# Nanobody mutations against an archease domain-containing protein

The target was an archease domain-containing protein from Euryarchaeota.

Target sequence: MSFEERDHTADILMHIRADGPAGLFADAGHALMKIMYKGTAKPLQEITITAAGPTLDHLLHVFLSDLLFESEVRNLVFCEFEFIFGEGEVTAILRGEPFNPSVHGGGAEVKGISWHGLFIKSEQDGLTCDILFDV

Starting nanobody (VHH), numbered sequentially along the chain: QVQLVESGGGLVQAGGSLRLSCAASGFTVSNYQMAWYRQAPGKQRELVAAILTSGSTYYADFVKGRFTISRGNAKNTVYLQMNSLSVEDTAVYYCATNVFTPDLRPKQYWGQGTQVTVSS

Folding the sequences together gives this model.
Amino acid sequence: MSFEERDHTADILMHIRADGPAGLFADAGHALMKIMYKGTAKPLQEITITAAGPTLDHLLHVFLSDLLFESEVRNLVFCEFEFIFGEGEVTAILRGEPFNPSVHGGGAEVKGISWHGLFIKSEQDGLTCDILFDV
Amino acid sequence: QVQLVESGGGLVQAGGSLRLSCAASGFTVSNYQMAWYRQAPGKQRELVAAILTSGSTYYADFVKGRFTISRGNAKNTVYLQMNSLSVEDTAVYYCATNVFTPDLRPKQYWGQGTQVTVSS
């Protein structure tokens, strides 16, 4: 055999649709966890993070960036998300369990969440957003 | 005309208890997230507790199991039961709710606040 396939990971674009801001943020958080990890997680531990920003778009980006960081630093896989919105900030209640390689391993390394094309759009009966994950 | 009116504050000795009330008008409290914030002199306003439409509750780390948020839906009122108070809990306590405008801007409505003073 005179050739070999090289592993090549393309960035991942996710289209998120939800009824409102809390649902949109939750679906975005689930999407990130699905890229990073395989399997499912149990809501055994809880942490909170707070994101600040001038618009809902900025809050989403900061939330996802902080979620990525906290998941990696704490070695936690999150499965439940709840949100407390305020003026210029959101507090996320995150529930999950410690990473277990035999259950959650095999996902992609996410390097960051792109600002490119990140706009939350209001449609007739819900919200949409495209999120580009740098892998 | 959304209105939130806090009551139940006052002077209490350390170790004591107070129950704050937030009477709401112009909306139904069970349909929105409701929260308590506090602001001590010279400090920024901070989230104390919240109750979500689902009934799930959140408490800031400094609460340490001492406070309980609840709703009295028949009275359209949100409560904060505060036990084991210490001087560090001295602050003005504010009730707040959050709605989203059609353009996705959060708009918060705040009460006037109720003073809680804990003496040693």

Every structure and outcome here came from computation, with no measurement of binding.

## Step 1. Ala50→Trp

Ala50, in the nanobody's CDR2 loop, lay against the target's Ile84. With tryptophan there, predicted binding was far weaker, and alanine stayed. The variant could not be placed reliably on the target, perhaps because a bulky indole did not fit where a methyl group had.

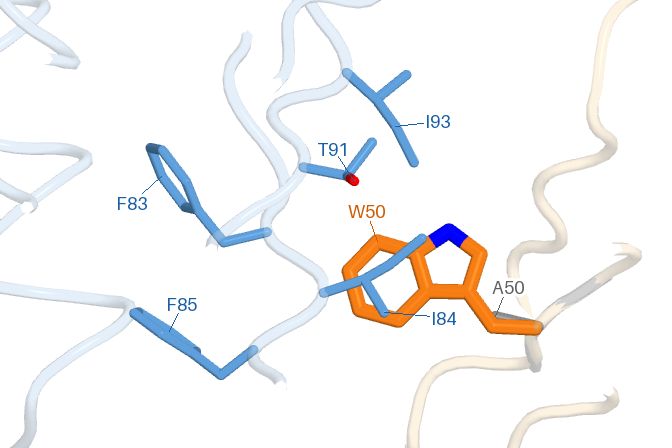
Ala50→Trp laid onto the earlier pose, with the old side chain gray, the new one orange and target residues, including Ile84, Phe85 and Ile93, blue. Each close-up shows one of several predicted models, with close polar atoms joined by dashes; the text counts only contacts that most of the models share.

## Step 2. Phe100→Ile

In CDR3, Phe100 touched the target's Pro21 and Phe85. The isoleucine variant was far inferior by the score and was dropped. No trustworthy model of the complex emerged. Isoleucine is also hydrophobic, so its shorter, branched shape was probably a poor substitute for the flat ring.

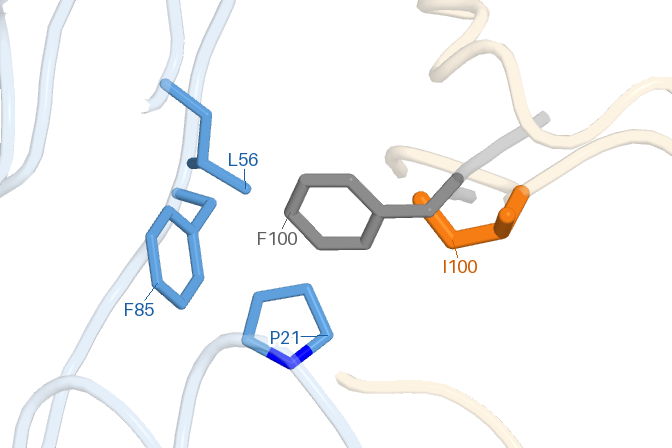
Phe100→Ile laid onto the earlier pose, beside target Pro21, Leu56 and Phe85.

## Step 3. Gln108→Met

Gln108 of CDR3 rested on the target's Gly86 and Glu87 and hydrogen-bonded to the Glu87 backbone. Methionine made predicted binding much stronger, giving a new best design so far.

Met108 touched the same residues without the hydrogen bond. Elsewhere, the nanobody's Gln33 gained contact with target Phe85, and its Phe100 with target Leu56. A flexible, nonpolar side chain may have let the whole interface settle more closely.

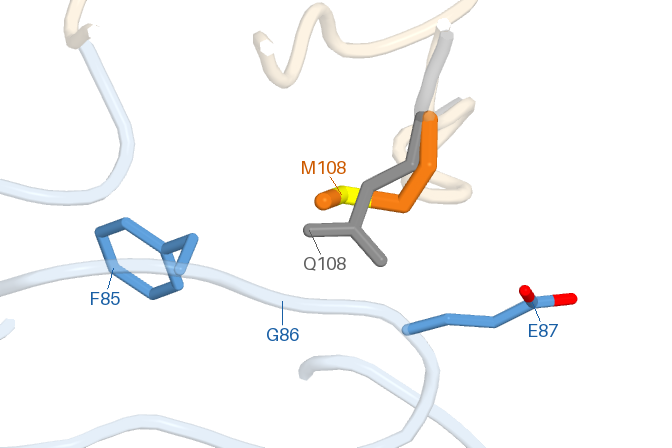
Gln108→Met beside target Phe85, Gly86 and Glu87.

## Step 4. Thr53→Pro

Thr53, in CDR2, made no lasting contact with the target. The proline variant was superior by the score and was carried forward. Pro53 also stayed clear of the target, while Asn98 in CDR3 exchanged packing against target Phe85 for a hydrogen bond to its backbone. Proline restricts backbone motion and may have steadied CDR2.

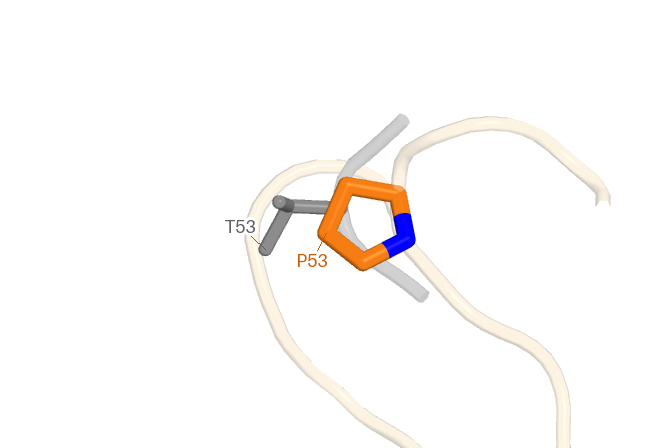
Thr53→Pro, with no target residue near enough to be drawn.

## Step 5. Tyr58→His

In the best design so far, Tyr58 of CDR2 lay across the target's Thr48, Ile84 and Thr91. Predicted binding was weaker with histidine, so tyrosine remained.

His58 touched target Ile93 instead of Thr91, and framework Leu47 met target Ile84. The nanobody lost hydrogen bonds from Ser54 to target Glu82 and from Asn98 to target Phe85. The smaller, more polar ring probably covered these strands less well and shifted the fit.

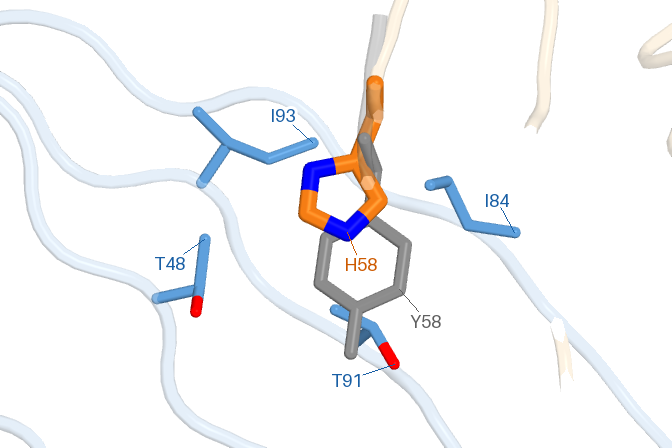
Tyr58→His among target Thr48, Ile84, Thr91 and Ile93.

## Step 6. Val99→Glu

Val99 sat in CDR3 without any persistent target contact. Glutamate proved superior by the score and joined Met108 and Pro53 in the best design so far. Glu99 found no regular partner on the target either, so the contacts did not explain the gain.

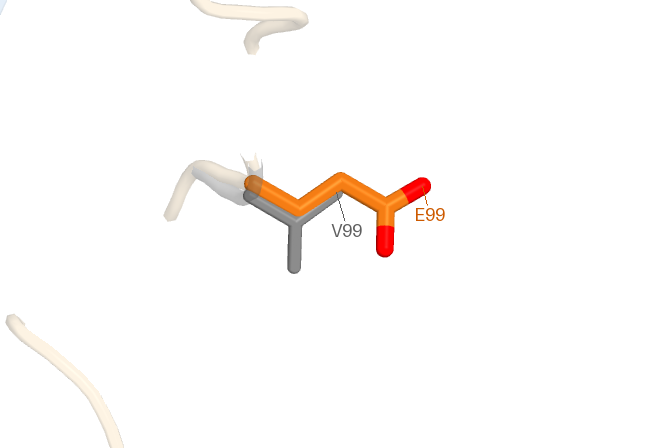
Val99→Glu, with no target residue within drawing range.

## Step 7. Tyr58→His alongside Glu99

The histidine mutation was repeated in the design carrying Glu99, where Tyr58 still touched target Thr48, Ile84 and Thr91. This time predicted binding was far weaker, and the mutation was again discarded. His58 reached only Ile84 and Ile93 on the target. Losing both threonine contacts fitted the idea that histidine was too small to span this patch.

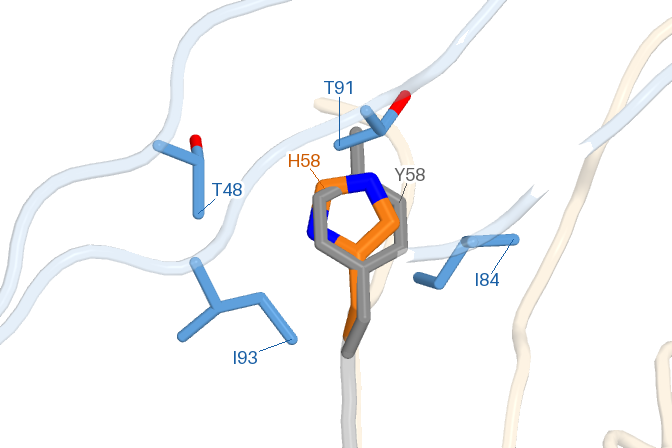
Tyr58→His with target Thr48, Ile84, Thr91 and Ile93.

## Step 8. Phe100→Leu

Phe100 in CDR3 now contacted the target's Pro21, Leu56 and Phe85. By the score, leucine was inferior, and it was not kept.

Leu100 only grazed target Ala22 and Phe85, and the nanobody's Leu104 lost target Leu56 and Leu127. A new contact from Pro102 to target Gly126 and a hydrogen bond from Trp110 to target Glu87 apparently did not compensate. Like isoleucine, leucine probably lacked the breadth to fill this hydrophobic site.

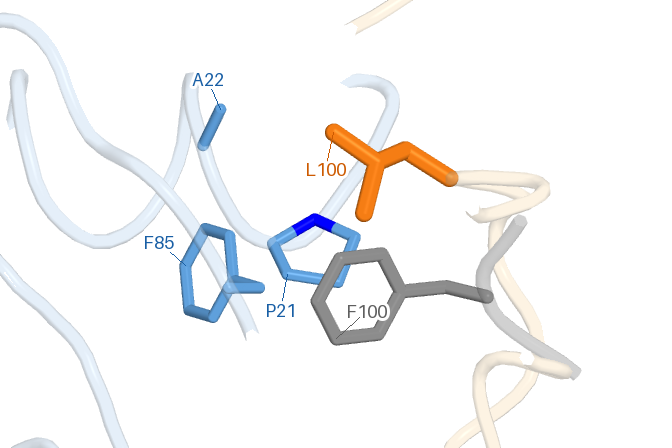
Phe100→Leu, with the old binder laid onto the new pose, near target Pro21, Ala22 and Phe85.

## Step 9. Leu52→Phe

Leu52 of CDR2 leaned against the target's Glu82. Phenylalanine gave much weaker predicted binding and was rejected.

Phe52 touched target Glu82 and Ile84, while the nanobody's Leu47 and Tyr58 picked up target Ile84 and Ile93, respectively. However, hydrogen bonds disappeared from Gln33 to the target's Phe85 backbone, from Ser54 to target Glu82 and from Ser56 to target Arg95. The larger ring may have pushed these polar partners out of alignment.

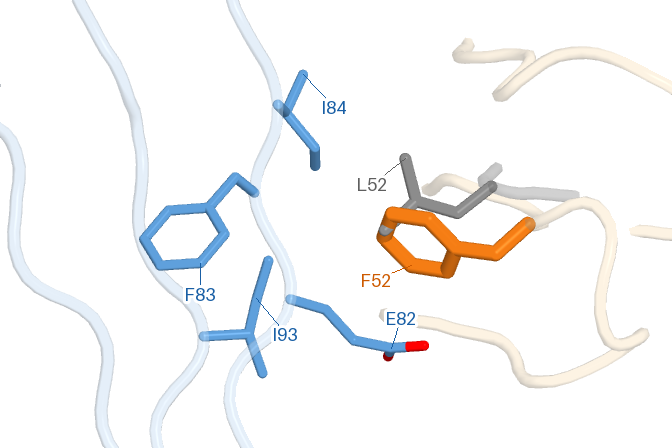
Leu52→Phe beside target Glu82, Phe83, Ile84 and Ile93.

## Step 10. Tyr58→Leu

Leucine replaced the CDR2 tyrosine that covered target Thr48, Ile84 and Thr91. The result was inferior by the score, leaving Tyr58 in place. Leu58 touched the same residues, so the contacts alone gave no explanation. Together with the histidine results, this suggested a preference for a broad aromatic face.

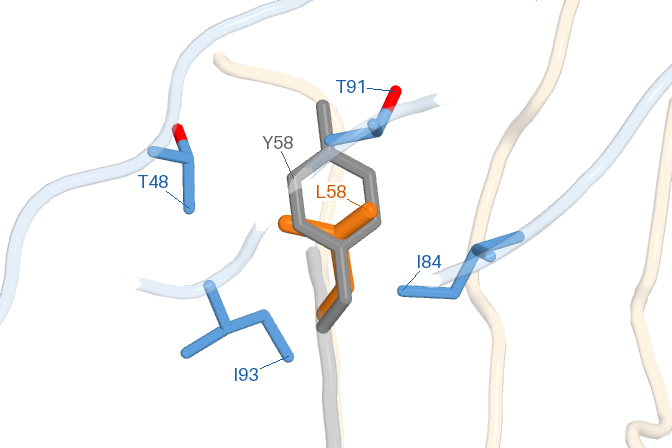
Tyr58→Leu among target Thr48, Ile84, Thr91 and Ile93.

## Step 11. Phe100→Trp

Tryptophan was tried in place of CDR3's Phe100, which sat against target Pro21, Leu56 and Phe85. Predicted binding was essentially unchanged, and the best design so far kept phenylalanine. Trp100 preserved those contacts. The site seemed to favor aromatic over aliphatic side chains without rewarding a larger ring system.

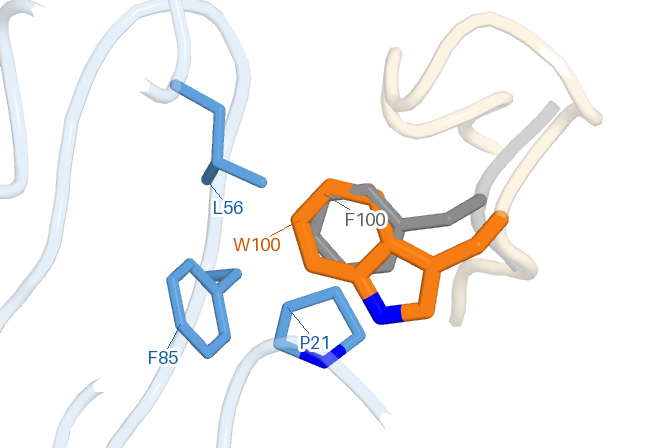
Phe100→Trp beside target Pro21, Leu56 and Phe85.

## Step 12. Ser56→Asn

Ser56, in CDR2, hydrogen-bonded to both Glu82 and Arg95 of the target. Asparagine was far inferior by the score, so serine stayed.

Asn56 bonded to Glu82 and pressed against it, but lost Arg95. The nanobody's Leu47 and Tyr58 again picked up target Ile84 and Ile93. Serine's short reach probably let its hydroxyl bridge the charged pair in a way the longer amide could not.

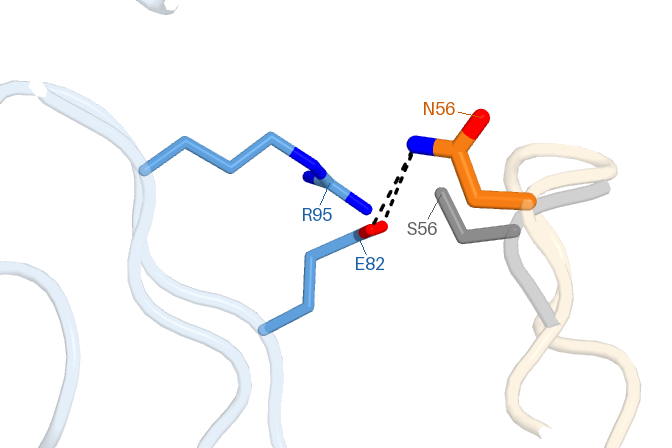
Ser56→Asn with target Glu82 and Arg95.

## Step 13. Leu52→Lys

This mutation put lysine where CDR2's Leu52 touched target Glu82. Predicted binding became far weaker, and leucine was retained. The modelled complex was too uncertain to show any pairing of the opposite charges. Considered with phenylalanine, the result suggested that this position suited a nonpolar side chain of moderate size.

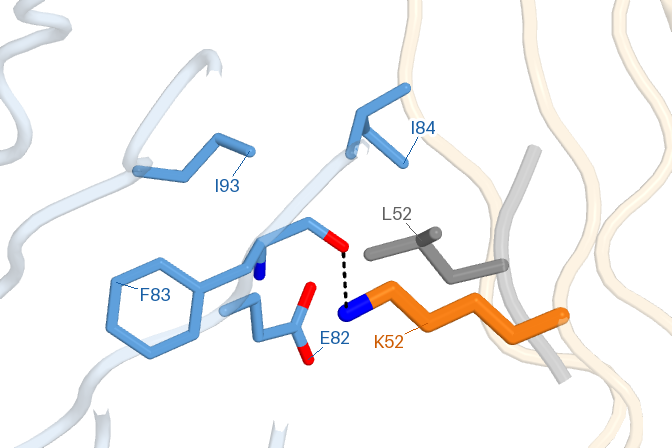
Leu52→Lys near target Glu82, Phe83, Ile84 and Ile93.

## Step 14. Ser54→Arg

Ser54 of CDR2 formed a hydrogen bond with target Glu82. The arginine variant was inferior by the score and was set aside. Arg54 held no consistent target contact, and the neighboring Ser56 lost its bond to target Arg95. Despite its complementary charge, arginine was probably too long for the position.

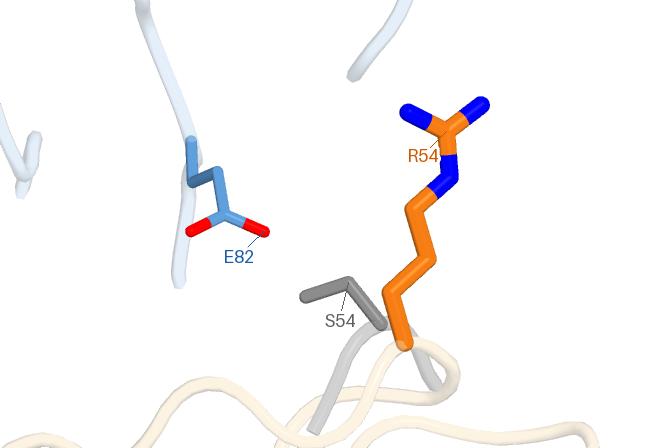
Ser54→Arg beside target Glu82.

## Step 15. Gln33→Phe

In CDR1, Gln33 lay against target Ile84 and Phe85 and hydrogen-bonded to the Phe85 backbone. With phenylalanine, predicted binding was much weaker, so glutamine remained. Phe33 kept only the Ile84 contact. Its ring could not replace the amide's bond to the target strand, which likely explained much of the loss.

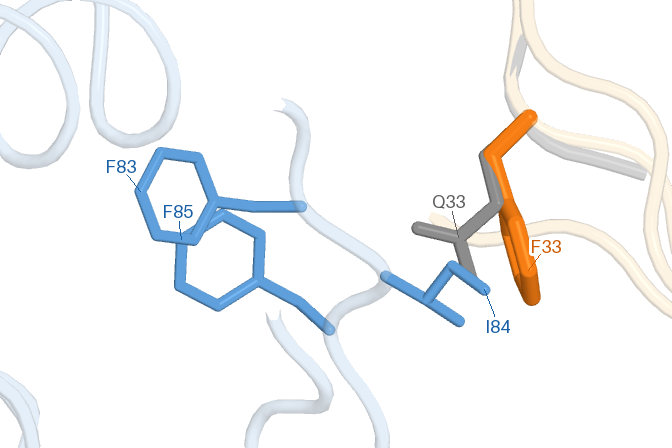
Gln33→Phe beside target Phe83, Ile84 and Phe85.

## The best design overall

The best design carried Thr53→Pro, Val99→Glu and Gln108→Met. It was far superior to the start by the score, and its interface was predicted with confidence.

Final sequence: QVQLVESGGGLVQAGGSLRLSCAASGFTVSNYQMAWYRQAPGKQRELVAAILPSGSTYYADFVKGRFTISRGNAKNTVYLQMNSLSVEDTAVYYCATNEFTPDLRPKMYWGQGTQVTVSS

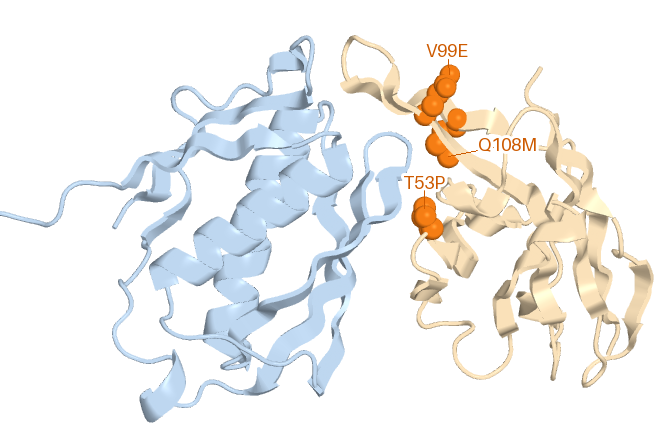
The final complex, with the target pale blue, the nanobody pale orange and its changed side chains, Pro53, Glu99 and Met108, as orange spheres.

## What this target wants from a binder

The predictions favored a binder built around the target's stretch from Glu82 to Glu87. Near target Glu82 and Arg95, they preferred short hydroxyl side chains at nanobody positions 54 and 56, with leucine at 52. Over target Ile84, they preferred a small residue at 50 and tyrosine's broad ring at 58. The nanobody's Gln33 and Asn98 supplied hydrogen bonds to the target's Phe85 backbone.

In CDR3, the predictions favored phenylalanine or tryptophan at 100, against target Pro21, Leu56 and Phe85, and methionine over glutamine at 108. Leu104 covered target Leu56, Ile120 and Leu127, although it was never varied. Pro53 and Glu99 helped without steady contacts of their own.

The changes to avoid, by these predictions, were added bulk at 50, 52 or 56, long positive side chains beside target Glu82, smaller replacements for the rings at 58 and 100, and loss of the hydrogen-bonding amide at 33.